The starting design is a nanobody that rests its three CDR loops against a bacterial 2Fe-2S ferredoxin, mostly along a helix and the loops nearby.

Target sequence: MAKVTYITPSGNEVVVEDAIGNLMEIAREYDVEGIEGACSGCCSCATCHVRVKAEWLDKTGRATEAEQDLIDLESGTDERSRLSCQIEMSDELDGLVVEVAPF

Starting nanobody: QVQLVESGGGLVQAGGSLRLSCAASGYTSDFALQGWYRQAPGKERELVAGIALLYDRIYYADSVKGRFTISRDNAKNTVYLQMNSLKPEDTAVYYCAAISAHYPLEIYWGQGTQVTVSS

Co-folded model of the target and the binder:
């Protein structure tokens, strides 16, 4: 079982104690502000943008070239930017904290 | 398996035009991005133009804005790149590419087509 915390654009925290699935699916289930999943779960749009601190990158993995090219189409991204649909929760990610990027 | 087939490359004089085509087949889902990359000798491959699935967003590299136009014929699943006012610095191998709309994201590449712009 792994816990993830979302920090919403308004600054609120949403804590999910037994997170299962990718970060977009989890955020939709818990109605996390700022993650729409507009592609009906196809995991291809910037509306699922989160920021992951560098200390977690070895465990989440880094964006592939494909993911990075999609991220680069949007403004307001930086080196922490990931698509939430591309990060699967696992026990290695227990305690993960992600920031939901504003639209 | 996804297959991308480019056509339309060639030799053209500066100020001229070319139209590249890329037909896609063998896929089971939509693409998140379809577009064109290019790689000039001694340089890194760069995204030149793309059409994103969501919101029909269109991207152009700054170096080609106003000269190149990307379009898509959904019925033929074909993407076009109209290249006008070509310059010698546009000389490169142009690659059609598509990024899956599925996890994990993958890039599919065409074989490349040479575009040479002479002065």
């Amino acid at each position: 079982m792994a816990k993830v915390t979302y920090i919403t654009p308004s600054g609120n925290e949403v804590v999910v104690e037994d997170a299962i699935g990718n970060l977009m699916e989890i955020a939709r289930e818990y109605d996390v502000e700022g993650i729409e999943g507009a592609c009906s779960g196809c995991c291809s749009c910037a509306t699922c943008h989160v920021r992951v601190k560098a200390e977690w990158l070895d465990k989440t993995g880094r964006a592939t070239e494909a993911e990075q090219d999609l991220i680069d189409l949007e403004s307001g991204t930086d080196e922490r930017s990931r698509l939430s649909c591309q990060i699967e929760m696992s026990d290695e990610l227990d305690g993960l904290v992600v920031e939901v990027a504003p639209f | 398996q996804v297959q991308l087939v480019e056509s339309g490359g060639g030799l053209v004089q500066a100020g001229g035009s070319l139209r590249l085509s890329c037909a896609a087949s063998g896929y089971t889902s939509d693409f998140a991005l379809q577009g064109w990359y290019r790689q000039a000798p001694g340089k890194e491959r760069e995204l030149v133009a793309g059409i994103a699935l969501l919101y029909d967003r269109i991207y152009y590299a700054d170096s080609v804005k106003g000269r190149f136009t990307i379009s898509r014929d959904n019925a033929k699943n074909t993407v076009y790149l109209q290249m006008n006012s070509l310059k010698p610095e546009d000389t490169a191998v142009y690659y059609c590419a598509a990024i899956s709309a599925h996890y994990p994201l993958e890039i599919y590449w065409g074989q490349g087509t040479q575009v040479t712009v002479s002065s």

Numbering is sequential along each chain, not by an antibody scheme. In CDR3, I99, Y103, L105 and I107 cover the target's E65, A66, E67, L70 and Q86. In CDR2, L54 meets target C45, Y59 lies on L73, and R57 forms a salt bridge with E74. CDR1's A32 touches target S44 and L70, and framework Y37 hydrogen-bonds to target D69. Every structure and outcome here is computed, with nothing measured in a laboratory.

The first design is Y55->I/I107->R. In CDR2, Y55 grazes the target's T47, while I107 rests on its E65 and A66. Does binding get worse or better?

Prediction: Better, most likely, so both substitutions are carried forward. R107 forms salt bridges with target E65 and D69, I55 meets A46, and the binder's Y59 gains a hydrogen bond to E74. A positive charge plausibly suits this acidic helix, though the two substitutions cannot be credited separately.

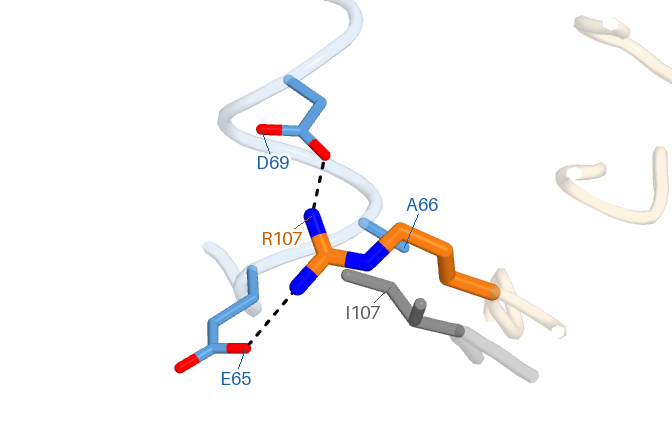
I107->R is shown with target E65, A66 and D69, with the old side chain gray, the new one orange and target residues blue. Here and below, any dashes link polar atoms that lie close in one sampled model; the discussion ignores those that don't recur across predictions.

Y59 lies on target L73 and bonds to E74. L105 contacts target A66, E67, L70 and Q86, with a backbone hydrogen bond to Q86. Does Y59->R/L105->T reduce binding?

Prediction: Yes, it reduces it sharply. The complex cannot be modelled reliably, so the new contacts are unknown. Losing an aromatic ring and a large nonpolar side chain together may strip too much from the interface.

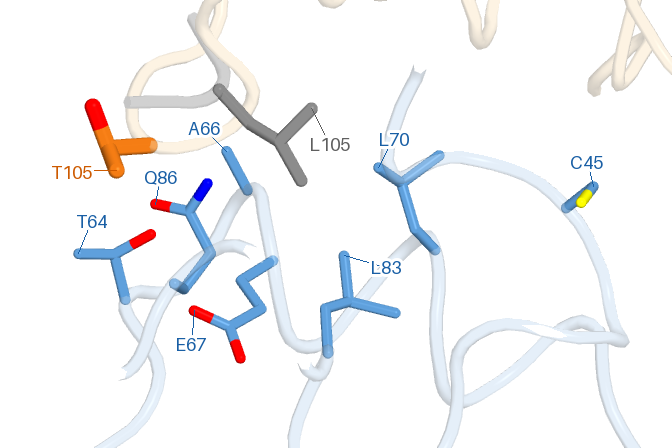
L105->T is shown with target A66, E67, L70 and Q86.

A101, in CDR3, only brushes target C42, while L105 spans the helix and Q86. Does A101->G/L105->I undermine the best design so far?

Prediction: No, it keeps pace, but is not adopted. G101 forms a backbone hydrogen bond with target C43, and I105 keeps the bond to Q86. Both I105 and the binder's L33 lose contact with target L70, so gains and losses may cancel.

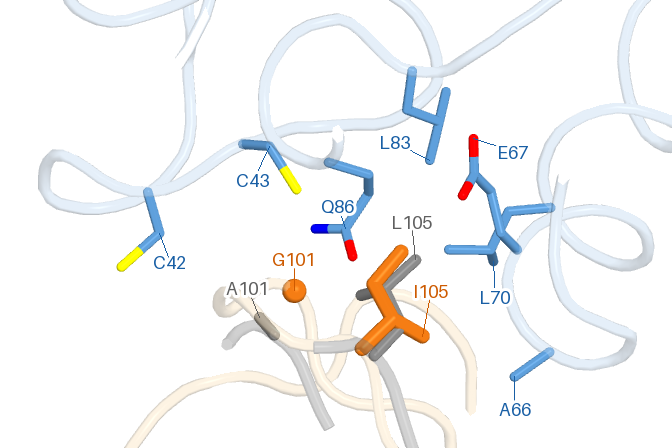
A101->G/L105->I is shown with target C42, C43, A66, E67, L70 and Q86.

L33, in CDR1, touches target L70, and Y59 holds L73 and E74. Is binding worse or better with L33->Y/Y59->I?

Prediction: Worse, most likely. Y33 reaches both target L70 and L73. I59 still touches L73 but has no hydroxyl for E74, and the binder's L105 loses its backbone bond to Q86. The missing hydrogen bonds may outweigh the added contact.

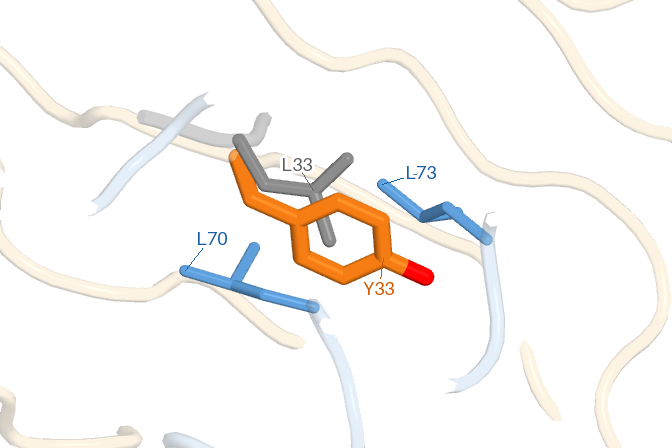
L33->Y is shown with target L70 and L73.

Y59->R/A101->I/H102->L/L105->I replaces the tyrosine at target L73 and E74, light contacts with C42 and Q86, and the leucine across the helix. Does it reduce binding?

Prediction: Yes, it reduces it. R59 keeps L73 but trades E74 for a salt bridge and hydrogen bond with target D72. I101 settles against C42, L102 only skims Q86, and I105 misses L70. A new salt bridge is evidently no guarantee of a gain, though no single substitution can be blamed.

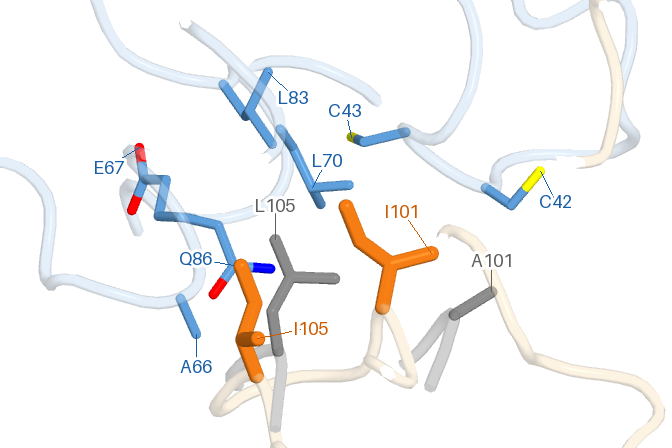
A101->I/L105->I is shown with target C42, A66, E67, L70 and Q86.

L33->V/Y59->F shortens the side chain on target L70 and removes the hydroxyl bonded to E74. Does it undermine the best design so far?

Prediction: Yes, it undermines it. No dependable binding arrangement emerges, so any explanation is tentative. Valine may be too short for the target's leucine, and phenylalanine cannot make tyrosine's hydrogen bond.

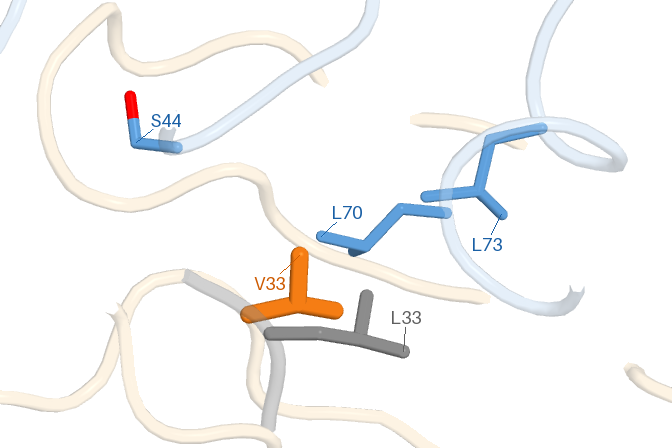
L33->V is shown with target S44, L70 and L73.

L33->F/R107->Y puts aromatic rings in place of the leucine on target L70 and the arginine paired with E65 and D69. Does binding get worse or better?

Prediction: Most likely neither, and the best design so far stays. F33 covers target L70 and L73. Y107 lies along E65, A66 and D69 and hydrogen-bonds to D69. The binder's L105 gains a backbone bond to T64, while Y37 loses its bond to D69. The new contacts may offset the lost salt bridges.

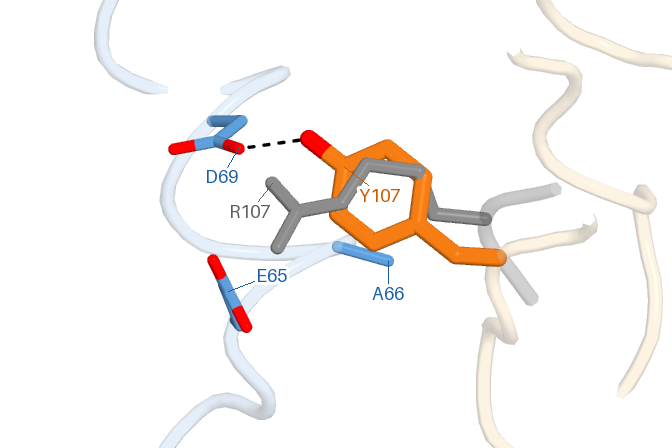
R107->Y is shown with target E65, A66 and D69.

R57 and Y59 both engage target E74, by a salt bridge and a hydrogen bond, and Y59 also covers L73. Does R57->H/Y59->M reduce binding?

Prediction: Yes, it reduces it. The model cannot place this nanobody with confidence. Histidine is shorter than arginine and usually neutral, and methionine lacks a hydroxyl, so E74 probably loses both partners.

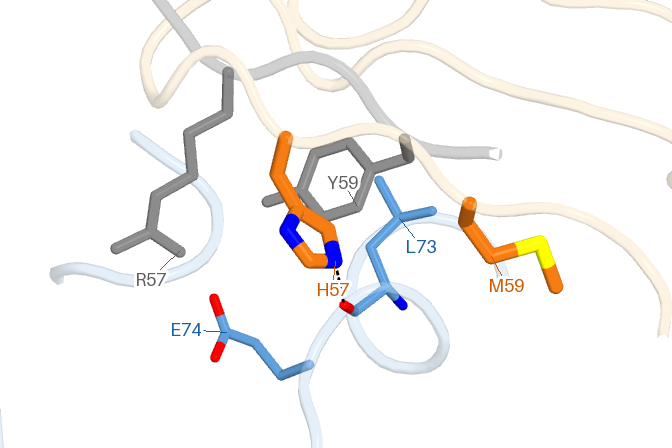
R57->H/Y59->M is shown with target L73 and E74.

R57->H/Y103->L changes the arginine paired with target E74 and the CDR3 tyrosine resting on Q86. Does it undermine the best design so far?

Prediction: Yes, it undermines it. H57 bonds to the backbone of target L73 instead, and L103 only grazes N22, C43, C85 and Q86. The binder's L54 picks up C39, but Y59 loses its bond to E74 and L105 its bond to Q86. Loosening both sites is the likely cost.

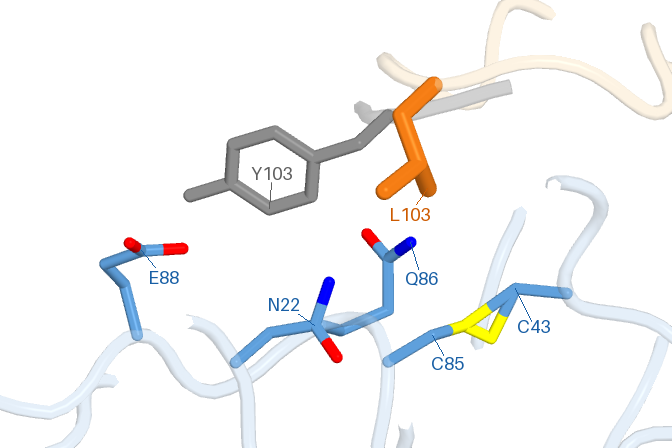
Y103->L is shown with target N22, C43, C85 and Q86.

In the best design so far, A32 and L33 touch target L70, CDR2's A52 has no lasting contact, and L105 spans the helix and Q86. Is binding worse or better with A32->I/L33->Y/A52->L/L105->I?

Prediction: Better, most likely, and all four substitutions are carried forward. I32 meets target S44, Y33 covers L70 and L73, and L52 reaches A46 and L73. I105 keeps the leucine's contacts, while the binder's Y37 loses its bond to D69. Larger side chains probably fill space around the target's leucines. Y33 is at least tolerated here, which points suspicion at I59 in their earlier pairing.

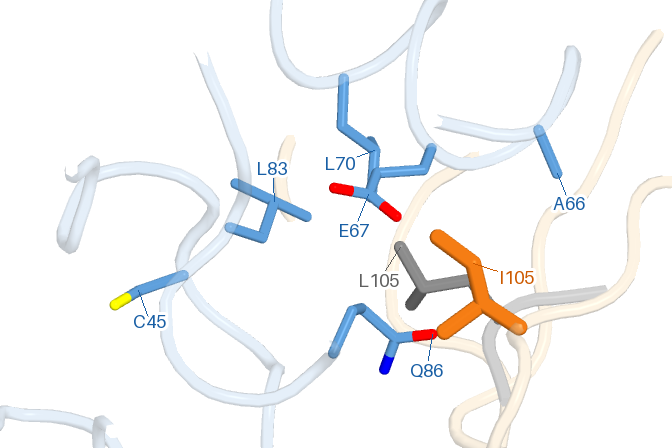
L105->I is shown with target A66, E67, L70 and Q86.

L52 now touches target A46 and L73, L54 touches S44, I99 rests on L70, and E106 brushes A66. Does L52->Y/L54->I/I99->V/E106->T reduce binding?

Prediction: Yes, it reduces it greatly. The modelled complex is too uncertain to read contacts from. Tyrosine may crowd position 52, or valine may fall short of target L70, but the cause is unresolved.

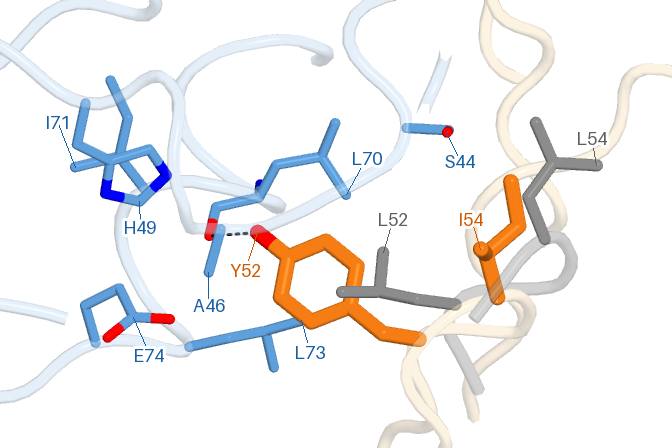
L52->Y/L54->I is shown with target S44, A46, L70 and L73.

L52->F/L54->I changes just the two CDR2 leucines, which touch target A46, L73 and S44. Does it undermine the best design so far?

Prediction: Yes, and severely. F52 contacts target S44, L70 and L73, while I54 only skims C39, C42 and S44. The binder's A101 gains C42, but Y59 lets go of E74 and I105 of L70. Both designs with a ring at 52 also carry I54, so either the ring's bulk or isoleucine's branching could be disturbing the fit.

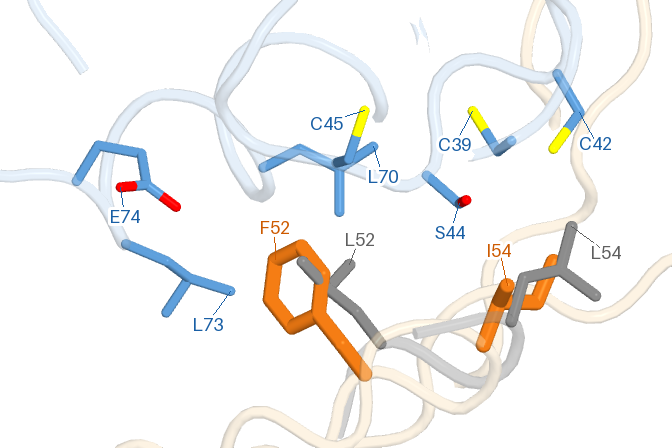
L52->F/L54->I is shown with target C39, C42, S44, L70 and L73.

H102 now makes a backbone hydrogen bond to target Q86, and Y103 rests on the same residue. Does H102->G/Y103->M make binding worse or better?

Prediction: Better, most likely, and both substitutions are kept. G102 preserves the backbone bond, while M103 extends across target Q86, I87 and E88. Glycine may let the loop settle, and flexible methionine may follow this surface better than a rigid ring or the shorter leucine.

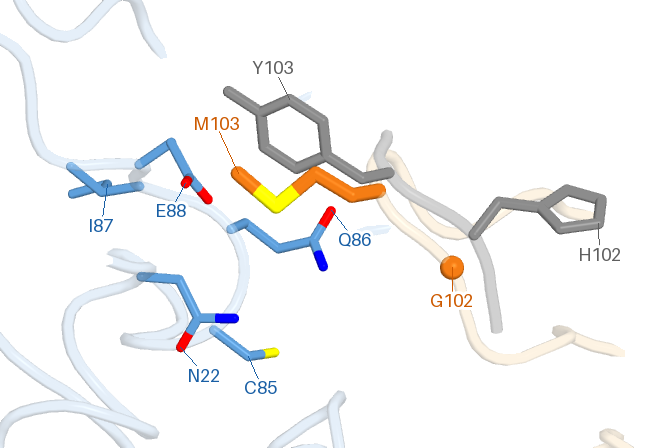
H102->G/Y103->M is shown with target Q86, I87 and E88.

G102 and I105 each bond to target Q86 through the backbone, and I105 also touches A66, E67 and L70. Does G102->I/I105->L reduce binding?

Prediction: Yes, it reduces it. I102 makes no stable contact, L105 keeps only target E67 and Q86, and the binder's M103 slips off I87 and E88. Leucine served at 105 in earlier designs, so a branched side chain at 102 is the likelier cause, perhaps by reshaping the loop.

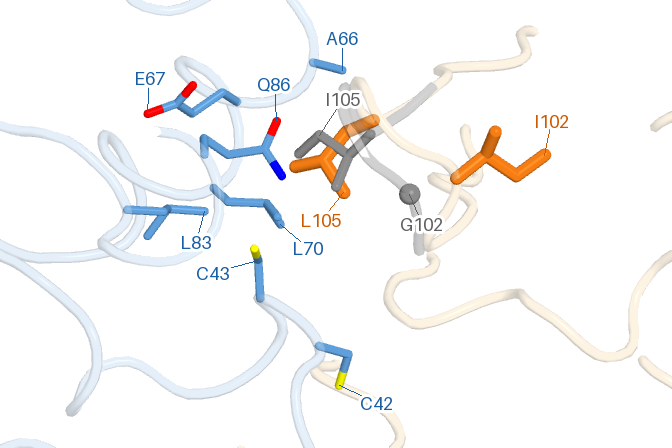
G102->I/I105->L is shown with target A66, E67, L70 and Q86.

I32 sits on target S44, while R107 lies along E65 and A66 and pairs with E65 and D69. Does I32->K/R107->N undermine the best design so far?

Prediction: Yes, it undermines it badly. K32 shifts to target C42, which the binder's L54 also contacts. N107 touches A66 and hydrogen-bonds to E65 but leaves D69. Asparagine probably lacks the reach and charge to hold both acids, and lysine may be a poor fit by the cysteines.

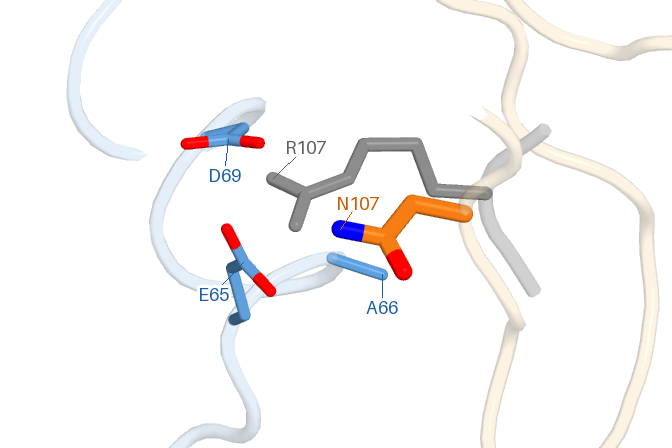
R107->N is shown with target E65, A66 and D69.

R57 makes its salt bridge with target E74, while CDR3's P104 lightly touches Q86. Is binding worse or better with R57->L/P104->L?

Prediction: Much worse, most likely. Neither leucine finds a lasting contact. The binder's R107 gains a bond to the E65 backbone, but Y59 loses E74 and G102 loses its bond to Q86. Leucine cannot replace arginine's charge, and proline may have been holding CDR3 in shape.

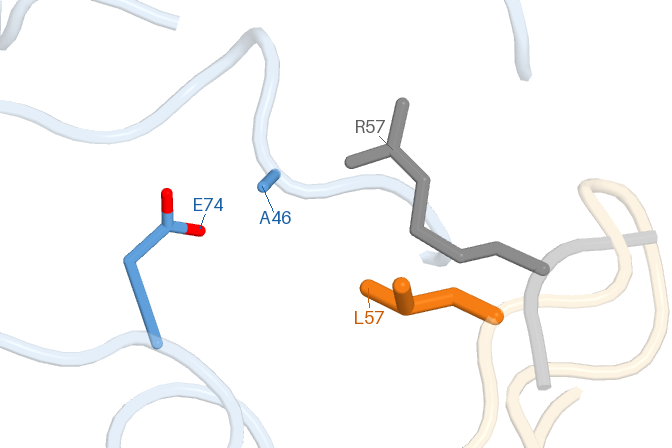
R57->L is shown with target A46 and E74.

Y59 covers target L73 and hydrogen-bonds to E74, and R107 pairs with E65 and D69. Does Y59->F/R107->Y reduce binding?

Prediction: Yes, it reduces it. F59 keeps only target L73. Y107 again lies along E65, A66 and D69 and bonds to D69, without salt bridges. Y107 appeared in an earlier design that held level, so the lost hydroxyl at 59 is the stronger suspect, although the surrounding residues differ.

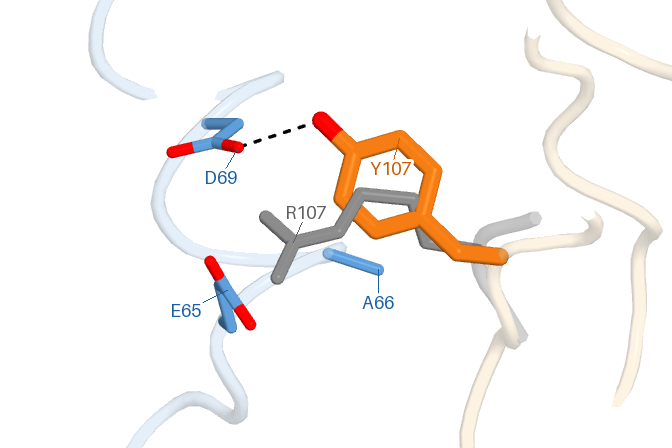
R107->Y is shown with target E65, A66 and D69.

I32 touches target S44, and G102 bonds through its backbone to Q86. Does I32->Y/G102->D undermine the best design so far?

Prediction: Yes, by a wide margin. Y32 spreads over target C42, C43 and S44 and bonds to the C43 backbone. However, D102 merely brushes Q86, and the binder's I105 loses L70. The ring may push the nanobody out of position, and aspartate may be unwelcome on an acidic target.

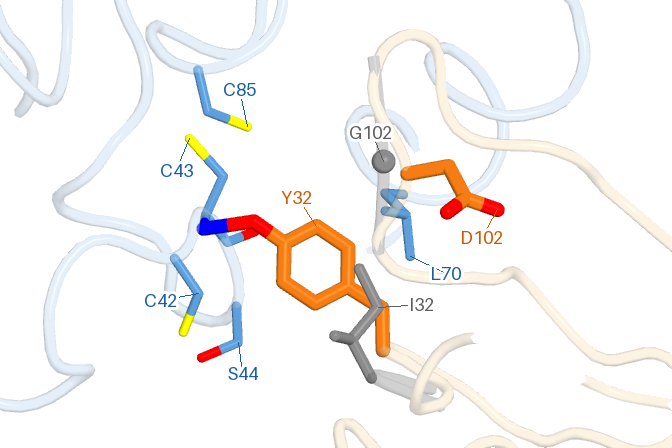
I32->Y/G102->D is shown with target C42, C43, S44, L70 and C85.

The best design overall carries A32->I/L33->Y/A52->L/Y55->I/H102->G/Y103->M/I105 in place of L105, together with I107->R. It is predicted to bind far better than the start, and its modelled interface is moderately confident.

Final nanobody: QVQLVESGGGLVQAGGSLRLSCAASGYTSDFIYQGWYRQAPGKERELVAGILLLIDRIYYADSVKGRFTISRDNAKNTVYLQMNSLKPEDTAVYYCAAISAGMPIERYWGQGTQVTVSS

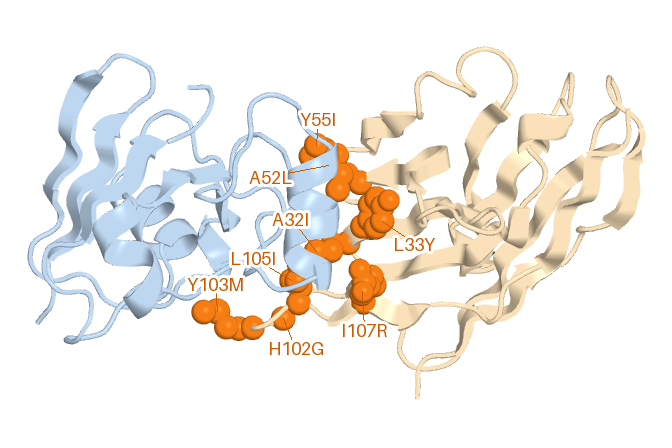
The whole final complex is shown with the target pale blue, the binder pale orange and the side chains that differ from the start as orange spheres.

The predictions favor a binder that covers the target's A66, L70 and L73 with nonpolar surface and meets the acids on either side with charge or hydrogen bonds. In the middle, that means an aromatic ring at binder position 33, leucine at 52 and isoleucine at 99 and 105, with I32 beside target S44. Target E74 is best served by R57 and Y59 together, since every design replacing either fares worse. Target E65 and D69 suit R107, with tyrosine a possible but less supported alternative. At target Q86, the models favor backbone hydrogen bonds from G102 and I105, with M103 reaching on to I87 and E88.

The designs to avoid, by these predictions, combine a ring at 52 with isoleucine at 54, or carry lysine or tyrosine at 32, a branched or acidic residue at 102, leucine at 104, threonine at 105 or asparagine at 107. Since substitutions always come in groups here, each preference is an inference. Extra contacts with the target's cysteines bring no predicted gain when the hold on L70, E74, Q86 or the E65 and D69 pair weakens.